Scientist: The target is a nucleotidyltransferase family protein from Bacillaceae, possibly just one domain of it, and the binder is a nanobody.

The target sequence is: MQKFVIERVANALNKEGIFWGIGGSHVLYKNGLGIQPNDIDLMIRIEDAKKAIDVMDRIAEEVPTERKAPFKTKSFKTYQMGSTSVDFMAGFALENDSGIYELILDQQSITYDHFHTPYTSLEDWFILYQLIPKKGEKADLIESYWKEYGVESPFLLERAFNQPLPERVKKRIHKCLSLKR

The starting nanobody is: QVQLQESGGGLVQAGGSLRLSCAASGRTFSIVGMGWFRQAPGKEREFVAAVDWSNDTTYYADSVKGRFTISRDNAKNTVFLQMNSLKPEDTAVYYCAGEAEEVYGGITTNVLYWGKGTQVTVSS

Computed backbone of the complex, before any changes:
Amino acid sequence: MQKFVIERVANALNKEGIFWGIGGSHVLYKNGLGIQPNDIDLMIRIEDAKKAIDVMDRIAEEVPTERKAPFKTKSFKTYQMGSTSVDFMAGFALENDSGIYELILDQQSITYDHFHTPYTSLEDWFILYQLIPKKGEKADLIESYWKEYGVESPFLLERAFNQPLPERVKKRIHKCLSLKR
Amino acid sequence: QVQLQESGGGLVQAGGSLRLSCAASGRTFSIVGMGWFRQAPGKEREFVAAVDWSNDTTYYADSVKGRFTISRDNAKNTVFLQMNSLKPEDTAVYYCAGEAEEVYGGITTNVLYWGKGTQVTVSS
Repeated sequence: MQKFVIERVANALNKEGIFWGIGGSHVLYKNGLGIQPNDIDLMIRIEDAKKAIDVMDRIAEEVPTERKAPFKTKSFKTYQMGSTSVDFMAGFALENDSGIYELILDQQSITYDHFHTPYTSLEDWFILYQLIPKKGEKADLIESYWKEYGVESPFLLERAFNQPLPERVKKRIHKCLSLKR
Repeated sequence: QVQLQESGGGLVQAGGSLRLSCAASGRTFSIVGMGWFRQAPGKEREFVAAVDWSNDTTYYADSVKGRFTISRDNAKNTVFLQMNSLKPEDTAVYYCAGEAEEVYGGITTNVLYWGKGTQVTVSS
């Protein structure tokens, strides 16, 4: 039921002019990397959070949410839609040793599919997966993909330097930017 | 693989009713849900309604909620869309869709199968 749930959510959020995108492992899966996830991650621009919560409250059942370090996301909710779990994240942010890194959602970081469902970028998730504990293998999948196909949106990697990042992540971004084919 | 066949479209006056049917055939044991999308000329395809086969949860687009009812036939792999209080803006090609869980080498992949569509026209 995940695909119907995605389309129901997309229909509802898009109608209200909410700026958002599918995040997490669905971005990898859409690009042929990894397996289909069990959960759906909604990444919402913080300015649209209240409106997006009103939409989600109409179409889904809110369930208890657990928050853990390093997550500094400004609005974090979990919903259930039938048999499908949906994570709602507005103002997505992660703490690291250098500070707080925020996911920037704008027109350059979103790609629409044939059903007008917005997806966040591989470039952003390459960085985010290096900051989420025990998710480094997902960043490795993206890097291996880029070794074969090149980085699609180098701008998105370059702008990450404007935020706090560990030195190991910065070095890895530079390495991937040299692959830009 | 799954094949989907719609029926029941046609011309109806505003305020009228239609009932669409969609029959699934092929590898139907893998279907986890079925539903309807629609596409009006010059517009993007939009979600209408769906039913989850594991627990019979139903979903509706806001524009059809209270007017349309989705249901399934337990004895056959068939879903229905009862469309009441039809409006001219409901005019579209209605597509049946079926979501199947397919397993290859222990890995589950969800695939969305499509029917060919059935025209619904609501005159004022």

Where does it sit?

Colleague: On the target's N-terminal helix and nearby loops. Numbering runs sequentially along each chain, with no antibody scheme. The binder's Phe37, Phe47, Ala50, Ala97 and Leu112 pack against that helix, while its CDR2 meets the target's Met1 and the Met81 to Ser83 stretch. None of these binders has been made or assayed, so every structure and outcome is a prediction.

Scientist: What does E102P do in the binder's CDR3?

Colleague: It is predicted to destabilize the complex severely, leaving no reliable pose. Glu102 has no lasting target contact, so the interface doesn't explain this. Proline may restrict the loop's shape.

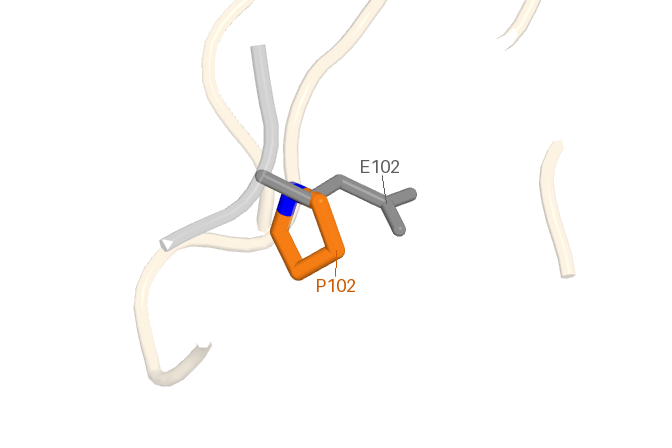
E102P is shown with no target residue near enough to draw; close-ups use gray for old side chains, orange for new ones and blue for the target. The close-ups each come from a single predicted structure, whose polar contacts are dashed; only those that persist from model to model count as bonds in the text.

Scientist: And L112F, further along CDR3?

Colleague: This mutation is predicted to stabilize the complex, and the variant becomes the incumbent. Like leucine, phenylalanine packs against the target's Lys3 and Phe4, and its broader ring may cover them better. The binder's Val32 also gains contact with the target's Met1, though the binder's Glu99 loses its contacts with Gln2 and Lys3.

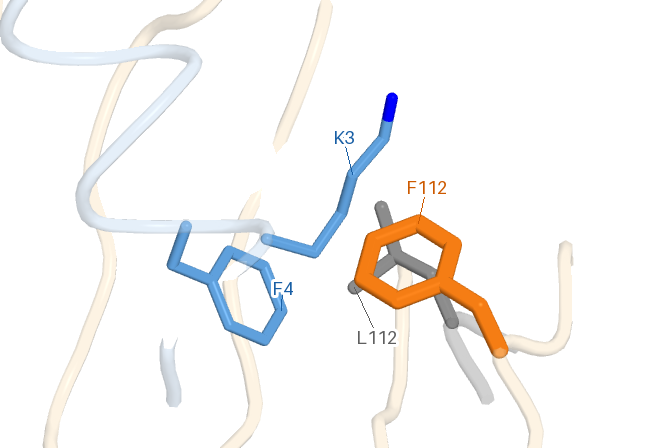
L112F is shown beside the target's Lys3 and Phe4.

Scientist: What about D52E in CDR2?

Colleague: The prediction is a more stable complex, so Glu52 joins Phe112 in the incumbent. Aspartate already packs on the target's Met1 and hydrogen-bonds to Ser83. Glutamate keeps both, adding packing against Ser83 and a hydrogen bond to its backbone. The extra methylene probably gives the same charge a better reach.

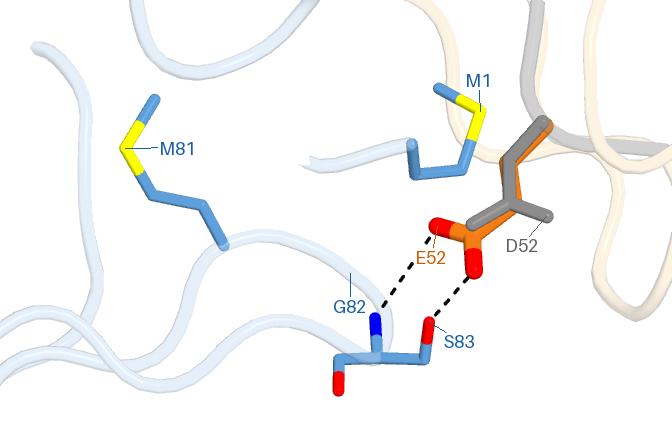
D52E is shown with the target's Met1, Met81, Gly82 and Ser83.

Scientist: Next door, V51L?

Colleague: Predicted stability is essentially unchanged, and Val51 stays. Either side chain only grazes the target's Met1, so the swap seems to offer little. Elsewhere, the binder's Glu44 and Asn110 stop packing on the target's His116 and Gln36, respectively.

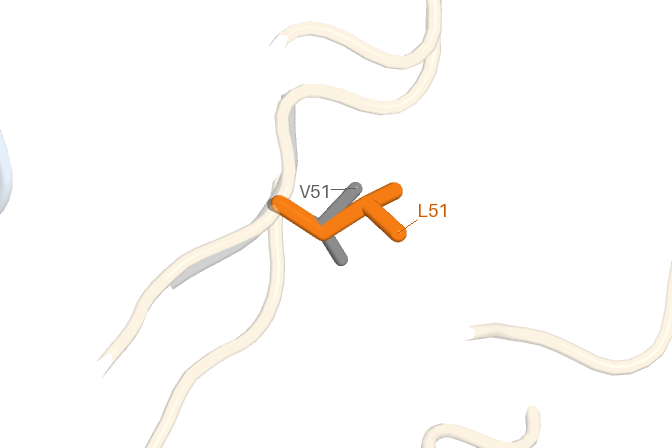
V51L is shown with no target residue close enough to draw.

Scientist: How does G33D in CDR1 fare?

Colleague: It is expected to destabilize the complex greatly, with no trustworthy pose. Gly33 lightly brushes the target's Met1 and Phe4. Aspartate probably adds both bulk and charge in a tight, oily spot.

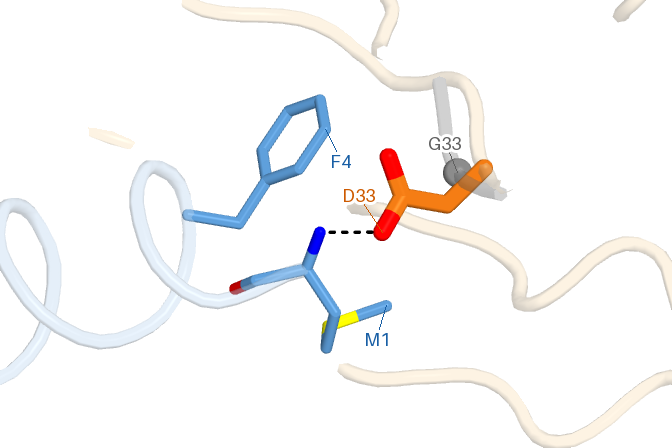
G33D is shown near the target's Met1 and Phe4.

Scientist: Take G35A+A97G+N110H, spanning CDR1 and CDR3.

Colleague: Together they are predicted to destabilize the complex sharply, and the pose becomes uncertain. In the incumbent, Gly35 skims the target's Phe4 and Ala97 packs against it, while Asn110 packs on the target's Gln36 and forms a backbone hydrogen bond with it. Moving a methyl group could spoil the fit around Phe4, but no single mutation can be blamed.

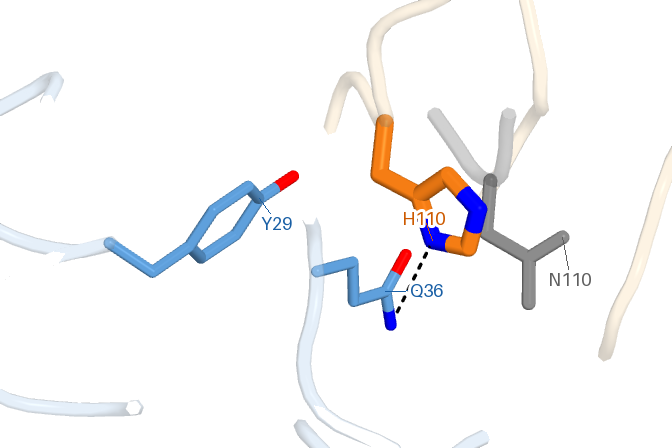
N110H is shown with the target's Tyr29 and Gln36.

Scientist: What happens with G35F alone?

Colleague: A large destabilization is predicted, without a dependable pose. Glycine's faint contact with the target's Phe4 might look like a gap to fill, but its lack of a side chain may be what gives that ring room.

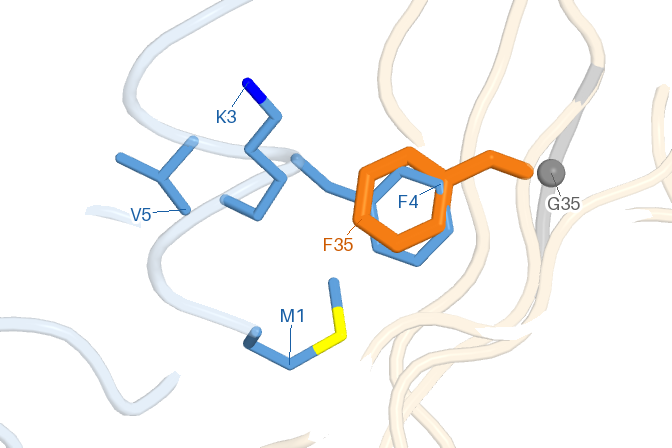
G35F is shown with the target's Met1, Lys3, Phe4 and Val5.

Scientist: And V32W+T57H+G98F, one in each CDR?

Colleague: This variant is predicted to destabilize the complex substantially. Trp32 only grazes the target's Met1, where valine packs against it. His57 keeps threonine's contact with the target's Gly82, and Phe98 stays as marginal to Phe4 as glycine. The binder's Tyr59 loses its hydrogen bond to the Gly82 backbone, although Glu52 gains packing on Gly82 and Glu99 on Met1. The losses may matter, but the mutations' shares can't be separated.

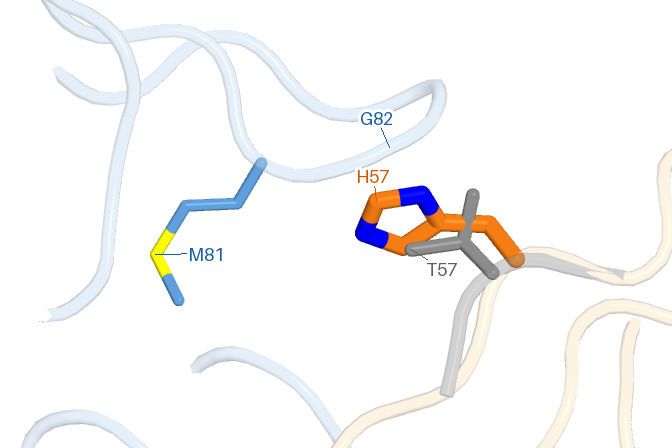
T57H is shown beside the target's Met81 and Gly82.

Scientist: What does G98R do in CDR3?

Colleague: It leaves predicted stability about level, so Gly98 is retained. Arginine, like glycine, hardly meets the target's Phe4. The binder's Glu99 gains packing on Met1 and Phe4 and a hydrogen bond to the Lys3 backbone, with no net benefit. Position 98 apparently has room for a long side chain.

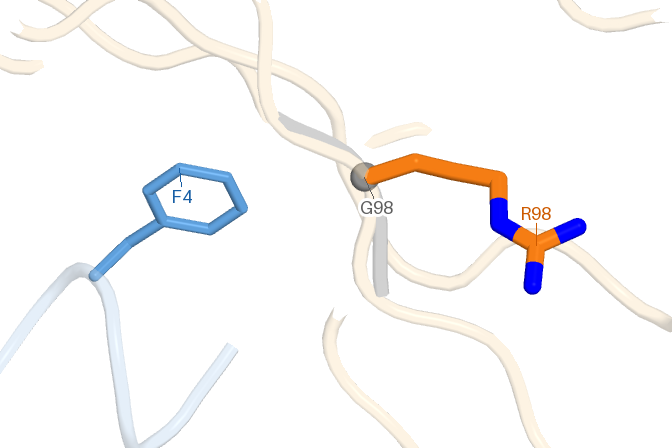
G98R is shown near the target's Phe4.

Scientist: How about G33W+A50V+N110S, across the three CDRs?

Colleague: The complex is predicted to be far less stable, and no pose is convincing. Gly33 borders the target's Met1 and Phe4, and Ala50 packs on Phe4, so enlarging both may crowd the helix. Serine could also weaken Asn110's contact with the target's Gln36. Any of these may contribute.

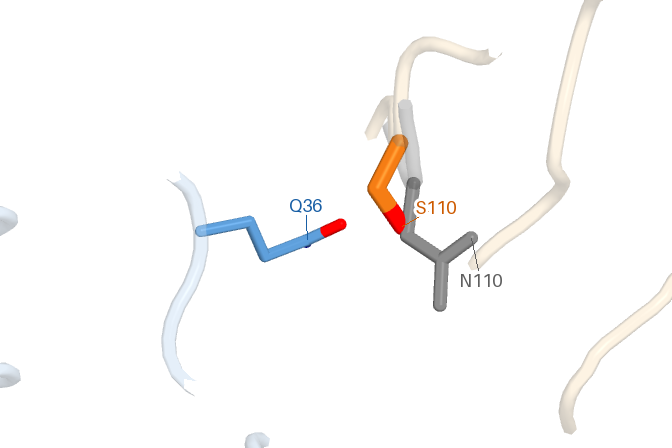
N110S is shown with the target's Gln36.

Scientist: Consider G35F+A97R+F112E, in CDR1 and CDR3.

Colleague: That combination is predicted to destabilize the complex heavily, with its placement unresolved. All three positions adjoin the target's Phe4, and two nonpolar contacts there are swapped for charged residues. G35F has a similarly large effect alone, so the cost of the other two is unknown.

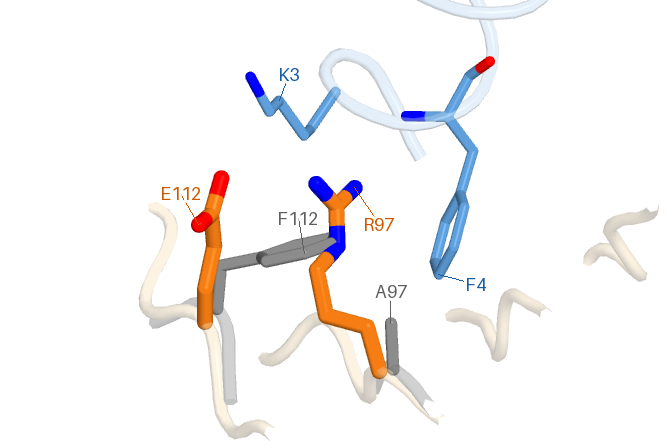
F112E and A97R are shown with the target's Lys3 and Phe4.

Scientist: And A97W+N110A+F112Y, all within CDR3?

Colleague: Strong destabilization is the prediction, with no credible pose. Tryptophan may not fit where Ala97 meets the target's Phe4. Alanine removes Asn110's amide beside the target's Gln36, and tyrosine adds a hydroxyl to the ring lying against Lys3 and Phe4. Their individual effects remain unclear.

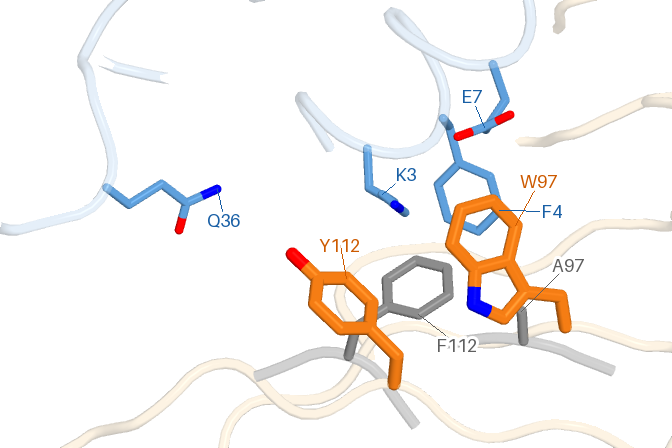
A97W and F112Y are shown with the target's Lys3, Phe4, Glu7 and Gln36.

Scientist: What comes of F29S+V103E+V111D, in CDR1 and CDR3?

Colleague: They are predicted to stabilize the complex, and all three enter the incumbent. None of the old residues holds a steady target contact, and of the new ones only Asp111 brushes the target, at Lys3. The binder's Phe47 gains packing on the target's Phe4, and Glu99 gains packing on Met1 and a hydrogen bond to the Gln2 backbone. Asn110 loses its backbone hydrogen bond to Gln36. Attraction to Lys3 or a shift in the loops might help, but the contacts single out no mutation.

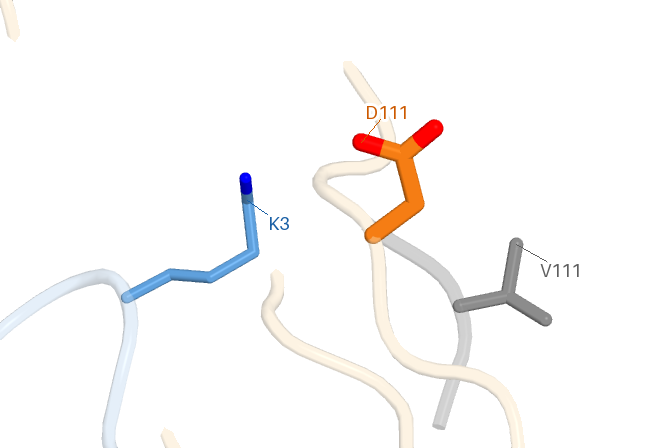
V111D is shown near the target's Lys3.

Scientist: Then E52R+D111E+F112W, in CDR2 and CDR3?

Colleague: This set is expected to destabilize the complex markedly, leaving the pose in doubt. Arginine reverses the charge of Glu52, which hydrogen-bonds to the target's Ser83. Tryptophan may overfill Phe112's place against the target's Lys3, Phe4 and Phe115, while Glu111 lengthens a side chain with little contact. These explanations can't be told apart.

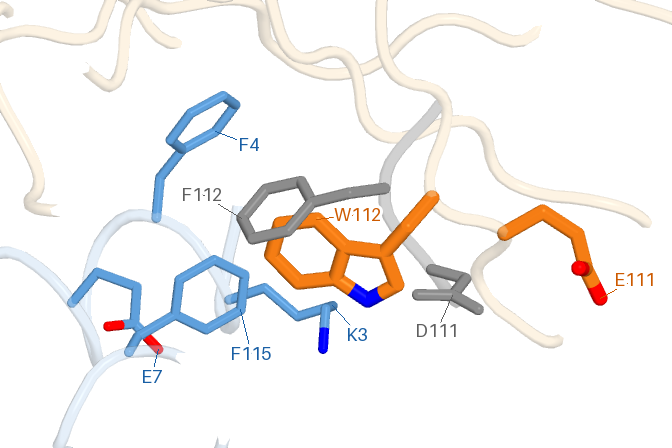
F112W and D111E are shown with the target's Lys3, Phe4, Glu7 and Phe115.

Scientist: And G35L+V51I+E52K, in CDR1 and CDR2?

Colleague: They are predicted to destabilize the complex greatly, with no reliable arrangement. Leucine adds bulk beside the target's Phe4, and lysine cannot accept hydrogen bonds from Ser83 as glutamate can. Val51 only skims the target's Met1, so isoleucine seems a less likely cause, though nothing isolates it.

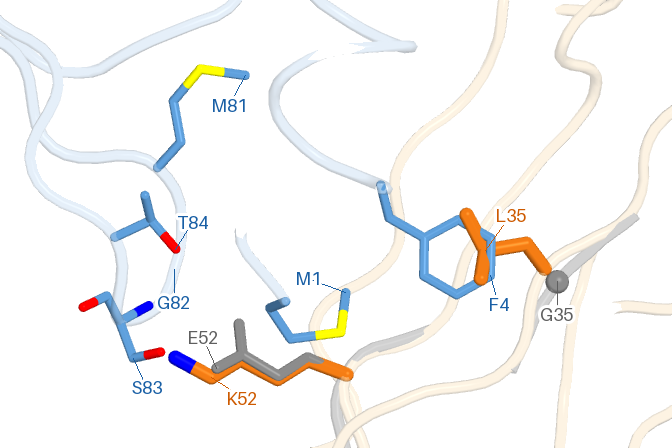
E52K and G35L are shown with the target's Met1, Phe4, Met81, Gly82, Ser83 and Thr84.

Scientist: Which design is best overall?

Colleague: The one carrying F29S+D52E+V103E+V111D+L112F. It is predicted to stabilize the complex greatly relative to the start, and its modelled interface is confident.

Its sequence is: QVQLQESGGGLVQAGGSLRLSCAASGRTSSIVGMGWFRQAPGKEREFVAAVEWSNDTTYYADSVKGRFTISRDNAKNTVFLQMNSLKPEDTAVYYCAGEAEEEYGGITTNDFYWGKGTQVTVSS

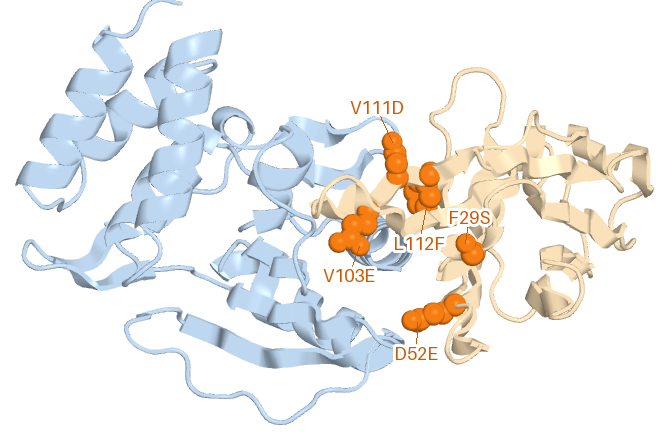
The whole final complex is shown with the target pale blue, the binder pale orange and the side chains that differ from the start as orange spheres.

Scientist: So what does this target want from a binder?

Colleague: The predictions favor a nonpolar cradle for the target's Phe4, built from the binder's aromatic Phe37, Phe47 and Phe112 and its small Ala50 and Ala97. Phe37, Arg45, Phe112 and Trp114 also cover the target's Phe115.

Polar contacts surround that core. The binder's Glu52 hydrogen-bonds to the target's Ser83, Tyr59 to the backbone of Met81 and Gly82, and Glu99 to the backbone of Met1 through Phe4, while Asp62 forms salt bridges with Arg8 and Arg58. Of these, only position 52 is varied, and there glutamate is favored over aspartate.

The predictions argue against aspartate at binder position 33, phenylalanine at 35 and proline at 102. More tentatively, since the evidence comes from combined mutations, they favor keeping both Gly33 and Gly35, avoiding bulk at 50 and 97, and avoiding positive charge at 52.